Substitutions in a nanobody against an Acetobacteraceae metallo-beta-lactamase domain-containing protein

The target was a metallo-beta-lactamase domain-containing protein from Acetobacteraceae: MHVNYPDMQLRIVPVTPFRQNCSVLWNEKTRKAVIVDAGGDANVLLDFLKKNILEVEAILLTHGHLDHAGGVAALCRGLENTQVTRPDVIGPNIHDQFLLQSIVEQARHFGLSDLENADVDRFTQDGESLNYLGCTFRVVHVPGHTPGHVVFVDEKARFAFGGDVLFRGTIGRTDFAYGNSQQLIQGIKEKLLPLGDDIVIVPGHGGLTTLGAERASNPFLQR

The starting nanobody, numbered sequentially rather than by an antibody scheme, was: QVQLQESGGGLVQAGGSLRLSCAASGRLSDNLIAGWYRQAPGKEREFVATIILIRILLYADSVKGRFTISRDNAKNTVYLQMNSLKPEDTAVYYCAANPIVRLGVTTVTESDYAYWGQGTQVTVSS

The predicted pose of the binder on its target:
Amino acid sequence: MHVNYPDMQLRIVPVTPFRQNCSVLWNEKTRKAVIVDAGGDANVLLDFLKKNILEVEAILLTHGHLDHAGGVAALCRGLENTQVTRPDVIGPNIHDQFLLQSIVEQARHFGLSDLENADVDRFTQDGESLNYLGCTFRVVHVPGHTPGHVVFVDEKARFAFGGDVLFRGTIGRTDFAYGNSQQLIQGIKEKLLPLGDDIVIVPGHGGLTTLGAERASNPFLQR
Amino acid sequence: QVQLQESGGGLVQAGGSLRLSCAASGRLSDNLIAGWYRQAPGKEREFVATIILIRILLYADSVKGRFTISRDNAKNTVYLQMNSLKPEDTAVYYCAANPIVRLGVTTVTESDYAYWGQGTQVTVSS
Repeated sequence: MHVNYPDMQLRIVPVTPFRQNCSVLWNEKTRKAVIVDAGGDANVLLDFLKKNILEVEAILLTHGHLDHAGGVAALCRGLENTQVTRPDVIGPNIHDQFLLQSIVEQARHFGLSDLENADVDRFTQDGESLNYLGCTFRVVHVPGHTPGHVVFVDEKARFAFGGDVLFRGTIGRTDFAYGNSQQLIQGIKEKLLPLGDDIVIVPGHGGLTTLGAERASNPFLQR
Repeated sequence: QVQLQESGGGLVQAGGSLRLSCAASGRLSDNLIAGWYRQAPGKEREFVATIILIRILLYADSVKGRFTISRDNAKNTVYLQMNSLKPEDTAVYYCAANPIVRLGVTTVTESDYAYWGQGTQVTVSS
């Protein structure tokens, strides 16, 4: 039983044509929120925030790809009109800075025009703890999909925002010039699987999975 | 907007089994909680089972050991496997879901679900 956050609520909002899973986590009583991977569709996110009367404290980024960070600039501009405080923009690891600064270029390759380069307030490092909403998120650097990819793990609540590291039955693609499949697989096995079979992964795309299900049957992890 | 449609109800003799299915019109993976409720004639709707974040399974005491909830996001479906059925299980069964989930809960109420199906009749004859 992992009852540590009685007032916390979670919603996943699919954004961009890639249907990237943008997570919104908030405290029901304080109405303070954290958004993970605000990748696009800022108007959809802003409408949700207004409807639920949410004040965003932080935006957390797992990695620098267009569909995970490309909506940050527009979302922050919209929030200037609705809340007094500016959210912290945190992550990913510094090794993804070049991706954050090239989102417009990435978007052009897919014929998308509404995504923007993202500025962050602070990059994160492996092993660091982030404290928002009364939750503690452990930062785990798991490169290979991108060089600066991080996973945010709530060790008490037994879930993680995994971005594009691990999916149900597969792993993040690694065929970019900066990708590394051996590094990604090794990072999953050495840094994520030991966290426990019960950890629920909220992936960047598709449905939820657990570390235990992927340890048991993911073909990329059987080698 | 998610629309939920139950199927698999019907008439069964006591001791028998049924499997209810709940098809979602949107992506079921967007709903972080899904569950089953039932309403017998003349009674209030009551909790049967729920699955939270694919990991946490809760059951009403009256169905523990006999009923199993599961979900298959690839088929966009939530299931209720009902074994060792009793006449007391006769009811309209409703599927329910919500894209919003309360974390760390050990109980649920009807307000935890945003979307409800139309229901399917289960009749258990003696």

All structures and binding outcomes here were predicted by computation, and none was measured.

The first variant was Ser29Arg/Leu53Asp. Binder Ser29, in CDR1, had no steady contact, while Leu53, in CDR2, rested on target Leu208. The pair was predicted to bind far more weakly, leaving the starting design as the incumbent. The binder shifted, with Asp53 forming a salt bridge to target Arg168 and Ile54 leaving target Leu208 and Thr209. Arg29 lay near the like charge of target Arg19. Either that repulsion or a carboxylate at a hydrophobic site could have been responsible.

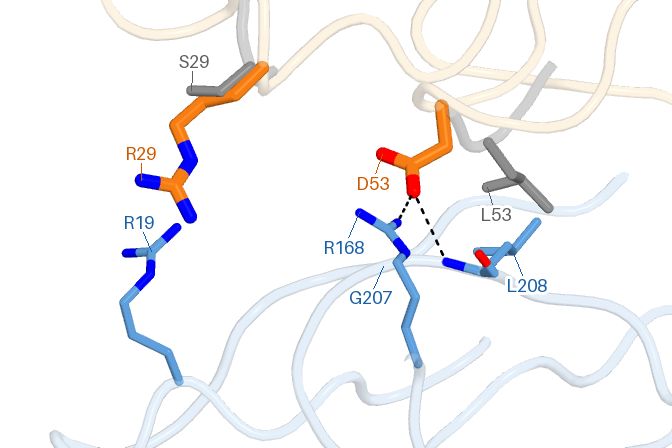
Ser29Arg/Leu53Asp near target Arg19, Arg168, Gly207 and Leu208, with the old binder laid onto the new pose, old side chains gray, new ones orange and target residues blue. Only one of the repeated predictions is pictured each time, with dashes for its possible hydrogen bonds; the text counts only contacts that most of the models share.

Leu32Ile altered a CDR1 residue that lay against Leu10 and Ile12 on a target strand. It was expected to reduce affinity greatly. Ile32 touched the same residues, so the contacts did not explain the loss, although branching nearer the backbone may have fitted less well.

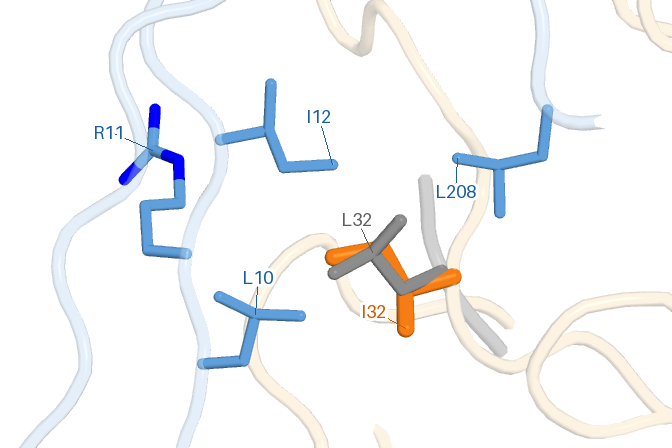
Leu32Ile beside target Leu10, Arg11, Ile12 and Leu208.

Arg27Asn/Ile54Trp/Leu103Asp changed all three CDRs. Arg27 had leaned on target Arg19, and Ile54 on target Leu208, Thr209 and Thr210. Leu103 had contacted target Met8 and Phe159, with a backbone hydrogen bond to Met8. The combination was computed to be strongly unfavorable, and the binder could not be placed reliably. A bulky tryptophan or a charge among nonpolar neighbors might have caused this, but no substitution could be singled out.

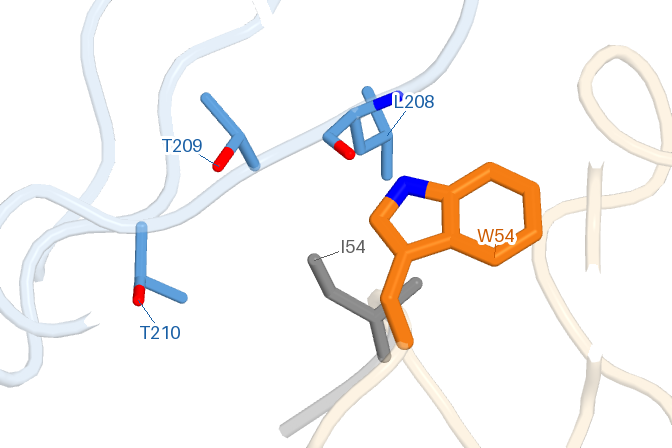
Ile54Trp near target Leu208, Thr209 and Thr210, with the variant laid onto the earlier pose.

Leu53Arg changed only the binder leucine resting on target Leu208. It was predicted to be highly deleterious. No dependable binding arrangement emerged, so there were no new contacts to inspect. Together with the aspartate variant, it suggested that this site accepted neither charge.

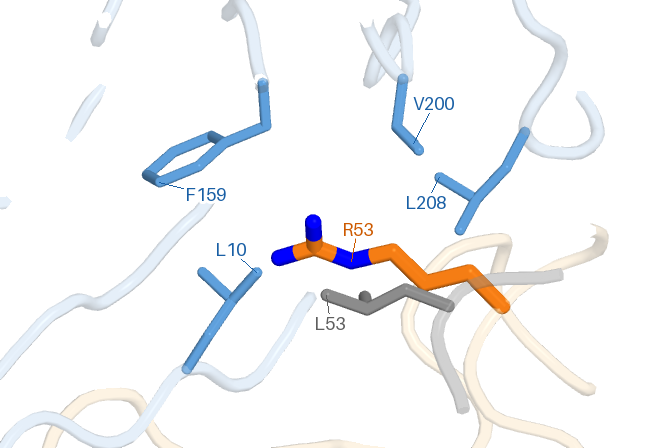
Leu53Arg superimposed on the earlier pose, among target Leu10, Phe159, Val200 and Leu208.

Pro99Glu replaced a CDR3 proline that lay against target Arg11. It was expected to enhance affinity, and the variant became the incumbent. Glu99 kept that contact and added a salt bridge to the arginine, so the gain plausibly came from supplying a complementary charge where the chains already met.

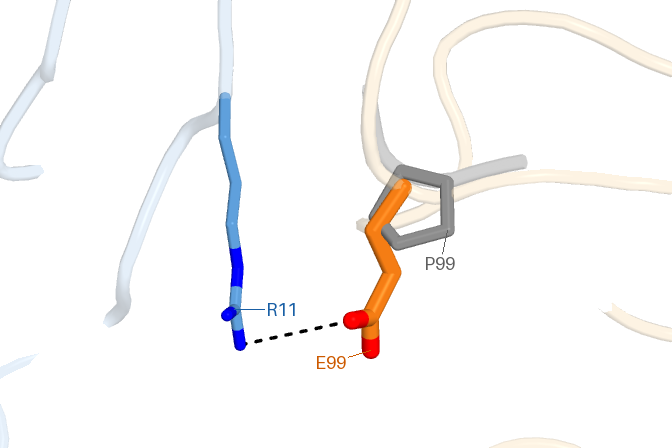
Pro99Glu next to target Arg11.

Ile56His changed a CDR2 residue with no consistent target partner. It was predicted to be about neutral and was not kept. The histidine found no partner either, which probably explained the lack of effect.

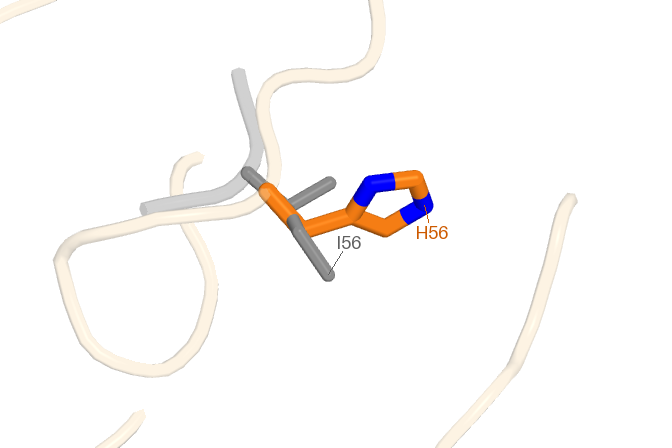
Ile56His, with no target residue close enough to draw.

Arg55Asn/Gly104Leu combined changes in CDR2 and CDR3. Arg55 had hydrogen-bonded to the target backbone at Arg158 and Asp198 and lain against Asp198 and Val200, while Gly104 only grazed target Tyr5. The variant was predicted to bind more tightly, and both substitutions were carried forward. Asn55 kept the bond to target Asp198 and touched Thr210, and Leu104 settled against target Tyr5 and Ala157. Added nonpolar packing may have helped, as may removing a positive charge near target Arg158, but their contributions were not separated.

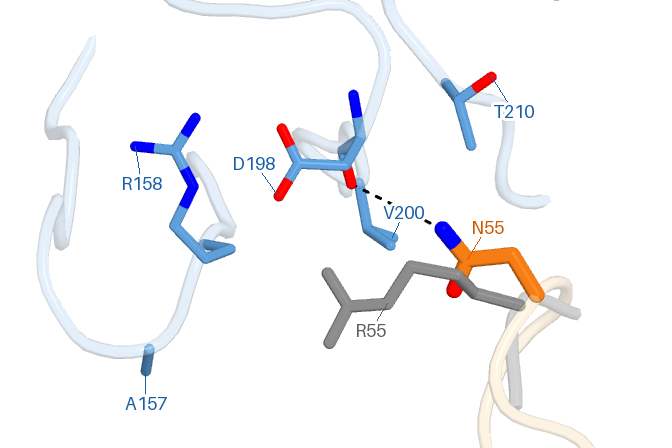
Arg55Asn among target Ala157, Arg158, Asp198, Val200 and Thr210.

Ser29Val/Asp30Phe made two CDR1 residues hydrophobic. In the incumbent, Ser29 now hydrogen-bonded to target Arg11 and touched Pro14, while Asp30 brushed target Gly206. The pair was expected to hurt binding. Neither new side chain held a steady contact, suggesting that a polar interaction had been given up without any packing in return.

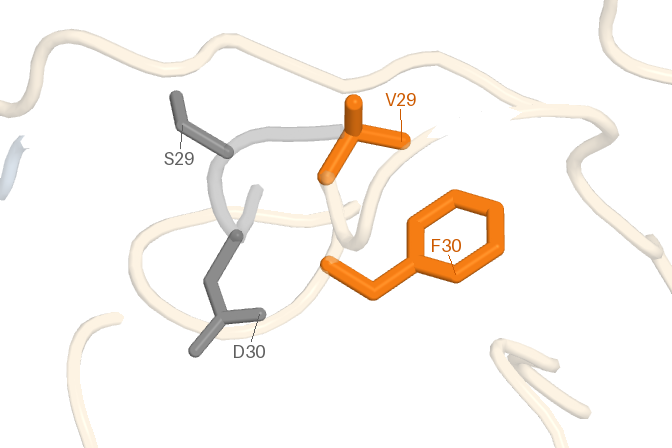
Ser29Val/Asp30Phe, with the old binder laid onto the new pose and no target residue near enough to show.

Leu103Tyr enlarged a CDR3 residue that sat against target Tyr5, Met8 and Phe159. It was computed to be very unfavorable. The tyrosine kept those contacts and the backbone bond, reached target Leu25 and Ala157, and hydrogen-bonded to target Asp154. Elsewhere, binder Ser29 lost target Pro14, and binder Arg102 lost target Gln9 and Glu28. The richer local contacts did not explain the result, though accommodating the ring may have disturbed the wider fit.

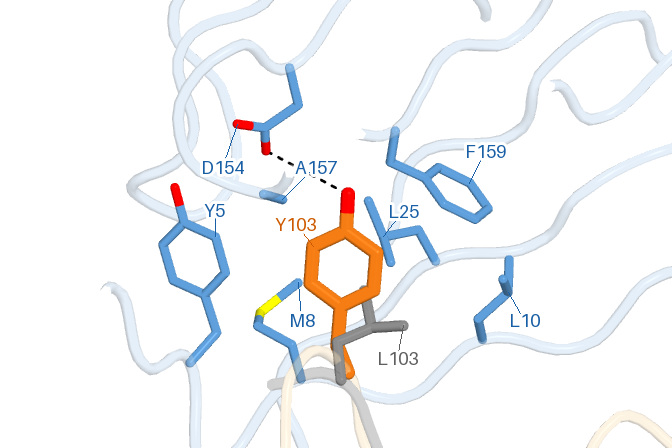
Leu103Tyr among target Tyr5, Met8, Leu25, Asp154, Ala157 and Phe159.

Ser29Glu/Asp30Glu/Ile56Arg replaced the serine bonded to target Arg11, the aspartate skimming target Gly206 and an isoleucine with no partner. It was predicted to be beneficial and became the incumbent. Glu30 lay against target Pro14 and formed a salt bridge with Arg19. Glu29 only grazed target Gly206 and Gly207, as Arg56 did target Met1. The longer reach of Glu30 offered the simplest explanation, though the substitution was not tested alone.

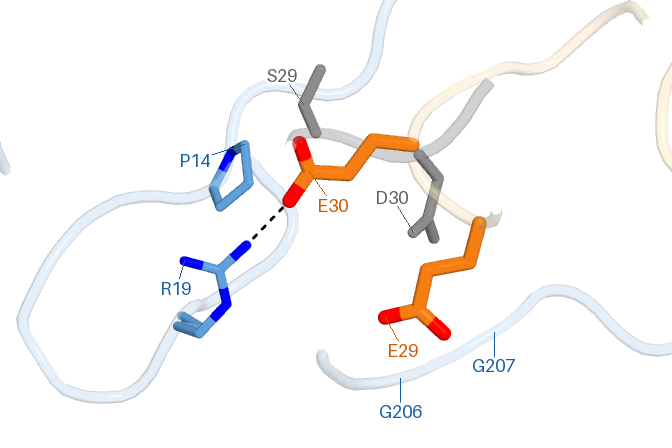
Ser29Glu/Asp30Glu near target Pro14, Arg19, Gly206 and Gly207, with the old binder laid onto the new pose.

Leu53Tyr put an aromatic ring where the binder leucine now contacted target Val200 and Leu208. It was expected to reduce affinity sharply. Tyr53 retained only Leu208, and binder Asn55 lost its hold on target Asp198 and Thr210. Considered with aspartate and arginine, tyrosine pointed to a site suited to a medium-sized aliphatic side chain.

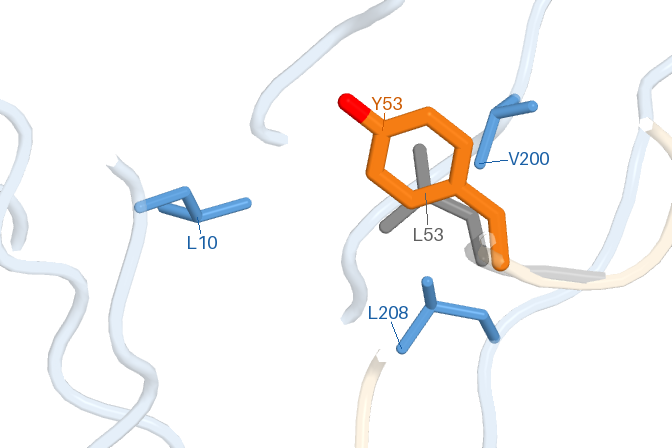
Leu53Tyr beside target Leu10, Val200 and Leu208.

Glu30Asp/Leu32Arg shortened the acid touching target Pro14 and Arg19 and replaced the leucine lying across target Leu10, Arg11 and Ile12. The variant was predicted to bind more weakly. Asp30 kept the salt bridge but lost Pro14, and Arg32 touched only Ile12. Reduced packing at either position, or a positive charge near target Arg11, could have accounted for the decline.

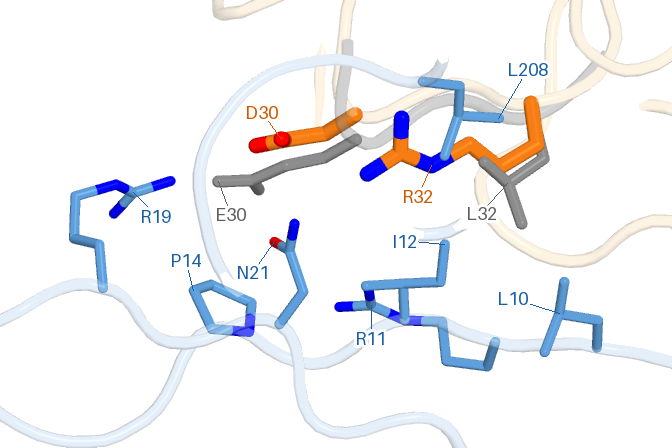
Glu30Asp/Leu32Arg near target Leu10, Arg11, Ile12, Pro14 and Arg19.

Ile100Ala/Arg102Leu changed two CDR3 residues. Ile100 had spanned target Gln9, Arg11, Trp26 and Phe48, while Arg102 touched target Gln9. The pair was expected to hurt binding severely. Leu102 still met Gln9, but Ala100 made only glancing contacts. Loss of the isoleucine's broad packing seemed the likelier cause, although an effect of removing the arginine could not be excluded.

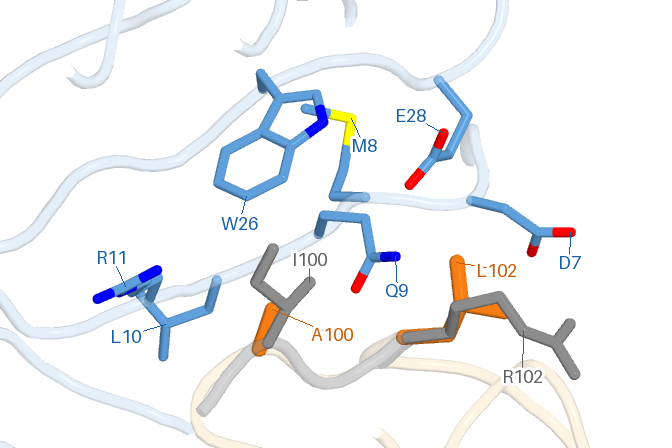
Ile100Ala/Arg102Leu near target Gln9, Leu10, Arg11, Trp26 and Glu28.

Val101Pro/Leu104Ile also lay within CDR3. Val101 had rested on target Leu10 and shared a backbone hydrogen bond with it, and Leu104 had contacted target Tyr5 and Ala157. The variant was predicted to be strongly deleterious, and its position on the target was uncertain. Proline lacks an amide hydrogen and could have broken the backbone pairing, but the isoleucine might also have contributed.

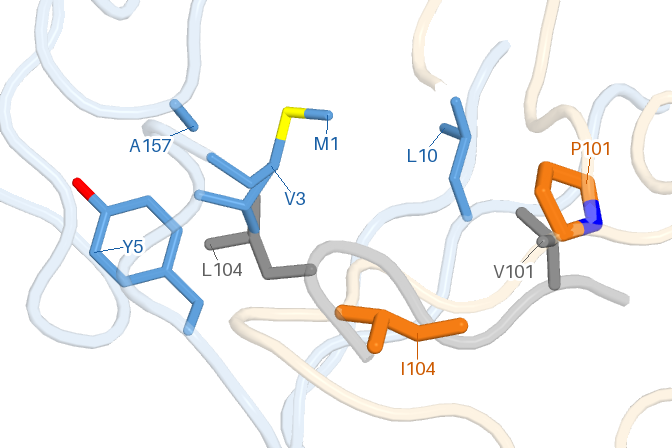
Val101Pro/Leu104Ile with target Tyr5, Leu10 and Ala157.

Arg56Pro replaced a binder residue that made only faint contact with target Met1. It was computed to be highly unfavorable, and no trustworthy complex was obtained. Since isoleucine, histidine and arginine had all been accommodated here, proline's restricted backbone probably distorted CDR2.

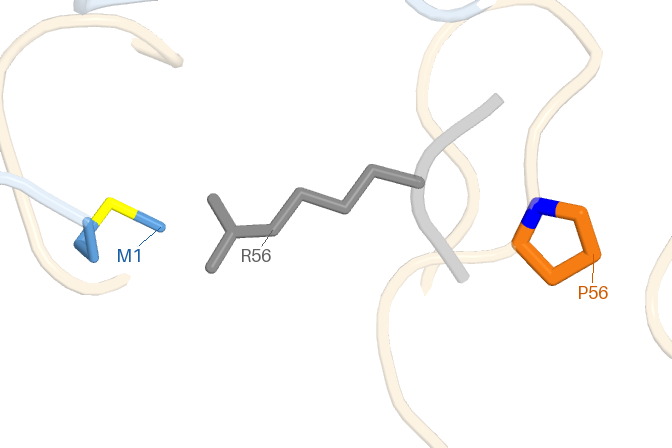
Arg56Pro near target Met1, with the variant laid onto the earlier pose.

Val101Phe enlarged the binder residue paired with target Leu10. It was predicted to bind much more weakly. Phe101 kept both the backbone bond and the packing, but binder Glu30 lost target Pro14 and Arg19, and binder Leu32 lost target Leu10. The ring may have displaced CDR1, a cost apparently not repaid by new polar contacts from binder Arg56 and Arg102.

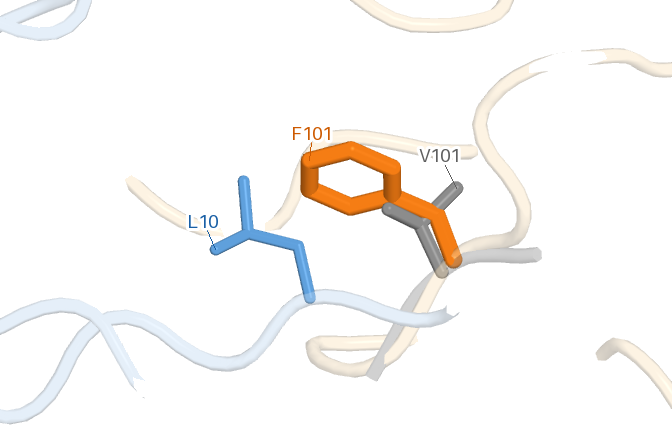
Val101Phe against target Leu10.

The best design carried Ser29Glu/Asp30Glu/Arg55Asn/Ile56Arg/Pro99Glu/Gly104Leu. Its interface was modelled with confidence, and it was predicted to bind far more tightly than the starting nanobody: QVQLQESGGGLVQAGGSLRLSCAASGRLEENLIAGWYRQAPGKEREFVATIILINRLLYADSVKGRFTISRDNAKNTVYLQMNSLKPEDTAVYYCAANEIVRLLVTTVTESDYAYWGQGTQVTVSS

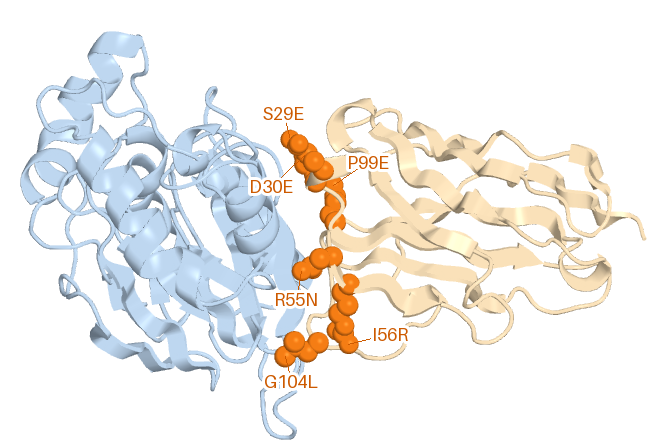
The whole final complex, with the target pale blue, the binder pale orange and side chains that differ from the start as orange spheres.

The predictions favored a binder whose CDR3 ran along the target's strand, with binder Val101 and Leu103 bonded through their backbones to target Leu10 and Met8. Around this pairing they favored medium-sized aliphatic side chains: Leu32 on target Leu10 and Ile12, Leu53 on target Val200 and Leu208, and Leu103 on target Met8 and Phe159. Ile54 on the target's Leu208 to Thr210 loop, Ile100 on target Trp26 and Phe48, and Leu104 on target Tyr5 and Ala157 fitted that pattern, although each was varied only in combination.

Among polar residues, the preferred designs placed glutamates opposite the target's arginines. Binder Glu99 faced Arg11 and was the only gain isolated by a single substitution, though the final model retained its packing without a clear salt bridge. Binder Glu30 paired with target Arg19, and binder Asn55 bonded to the backbone of target Asp198. The predictions disfavored charge at binder position 53, aromatic rings at 53, 101 and 103, isoleucine at 32 and proline at 56. Less directly, they argued against proline at 101, alanine at 100, arginine at 32 and a hydrophobic pair at 29 and 30.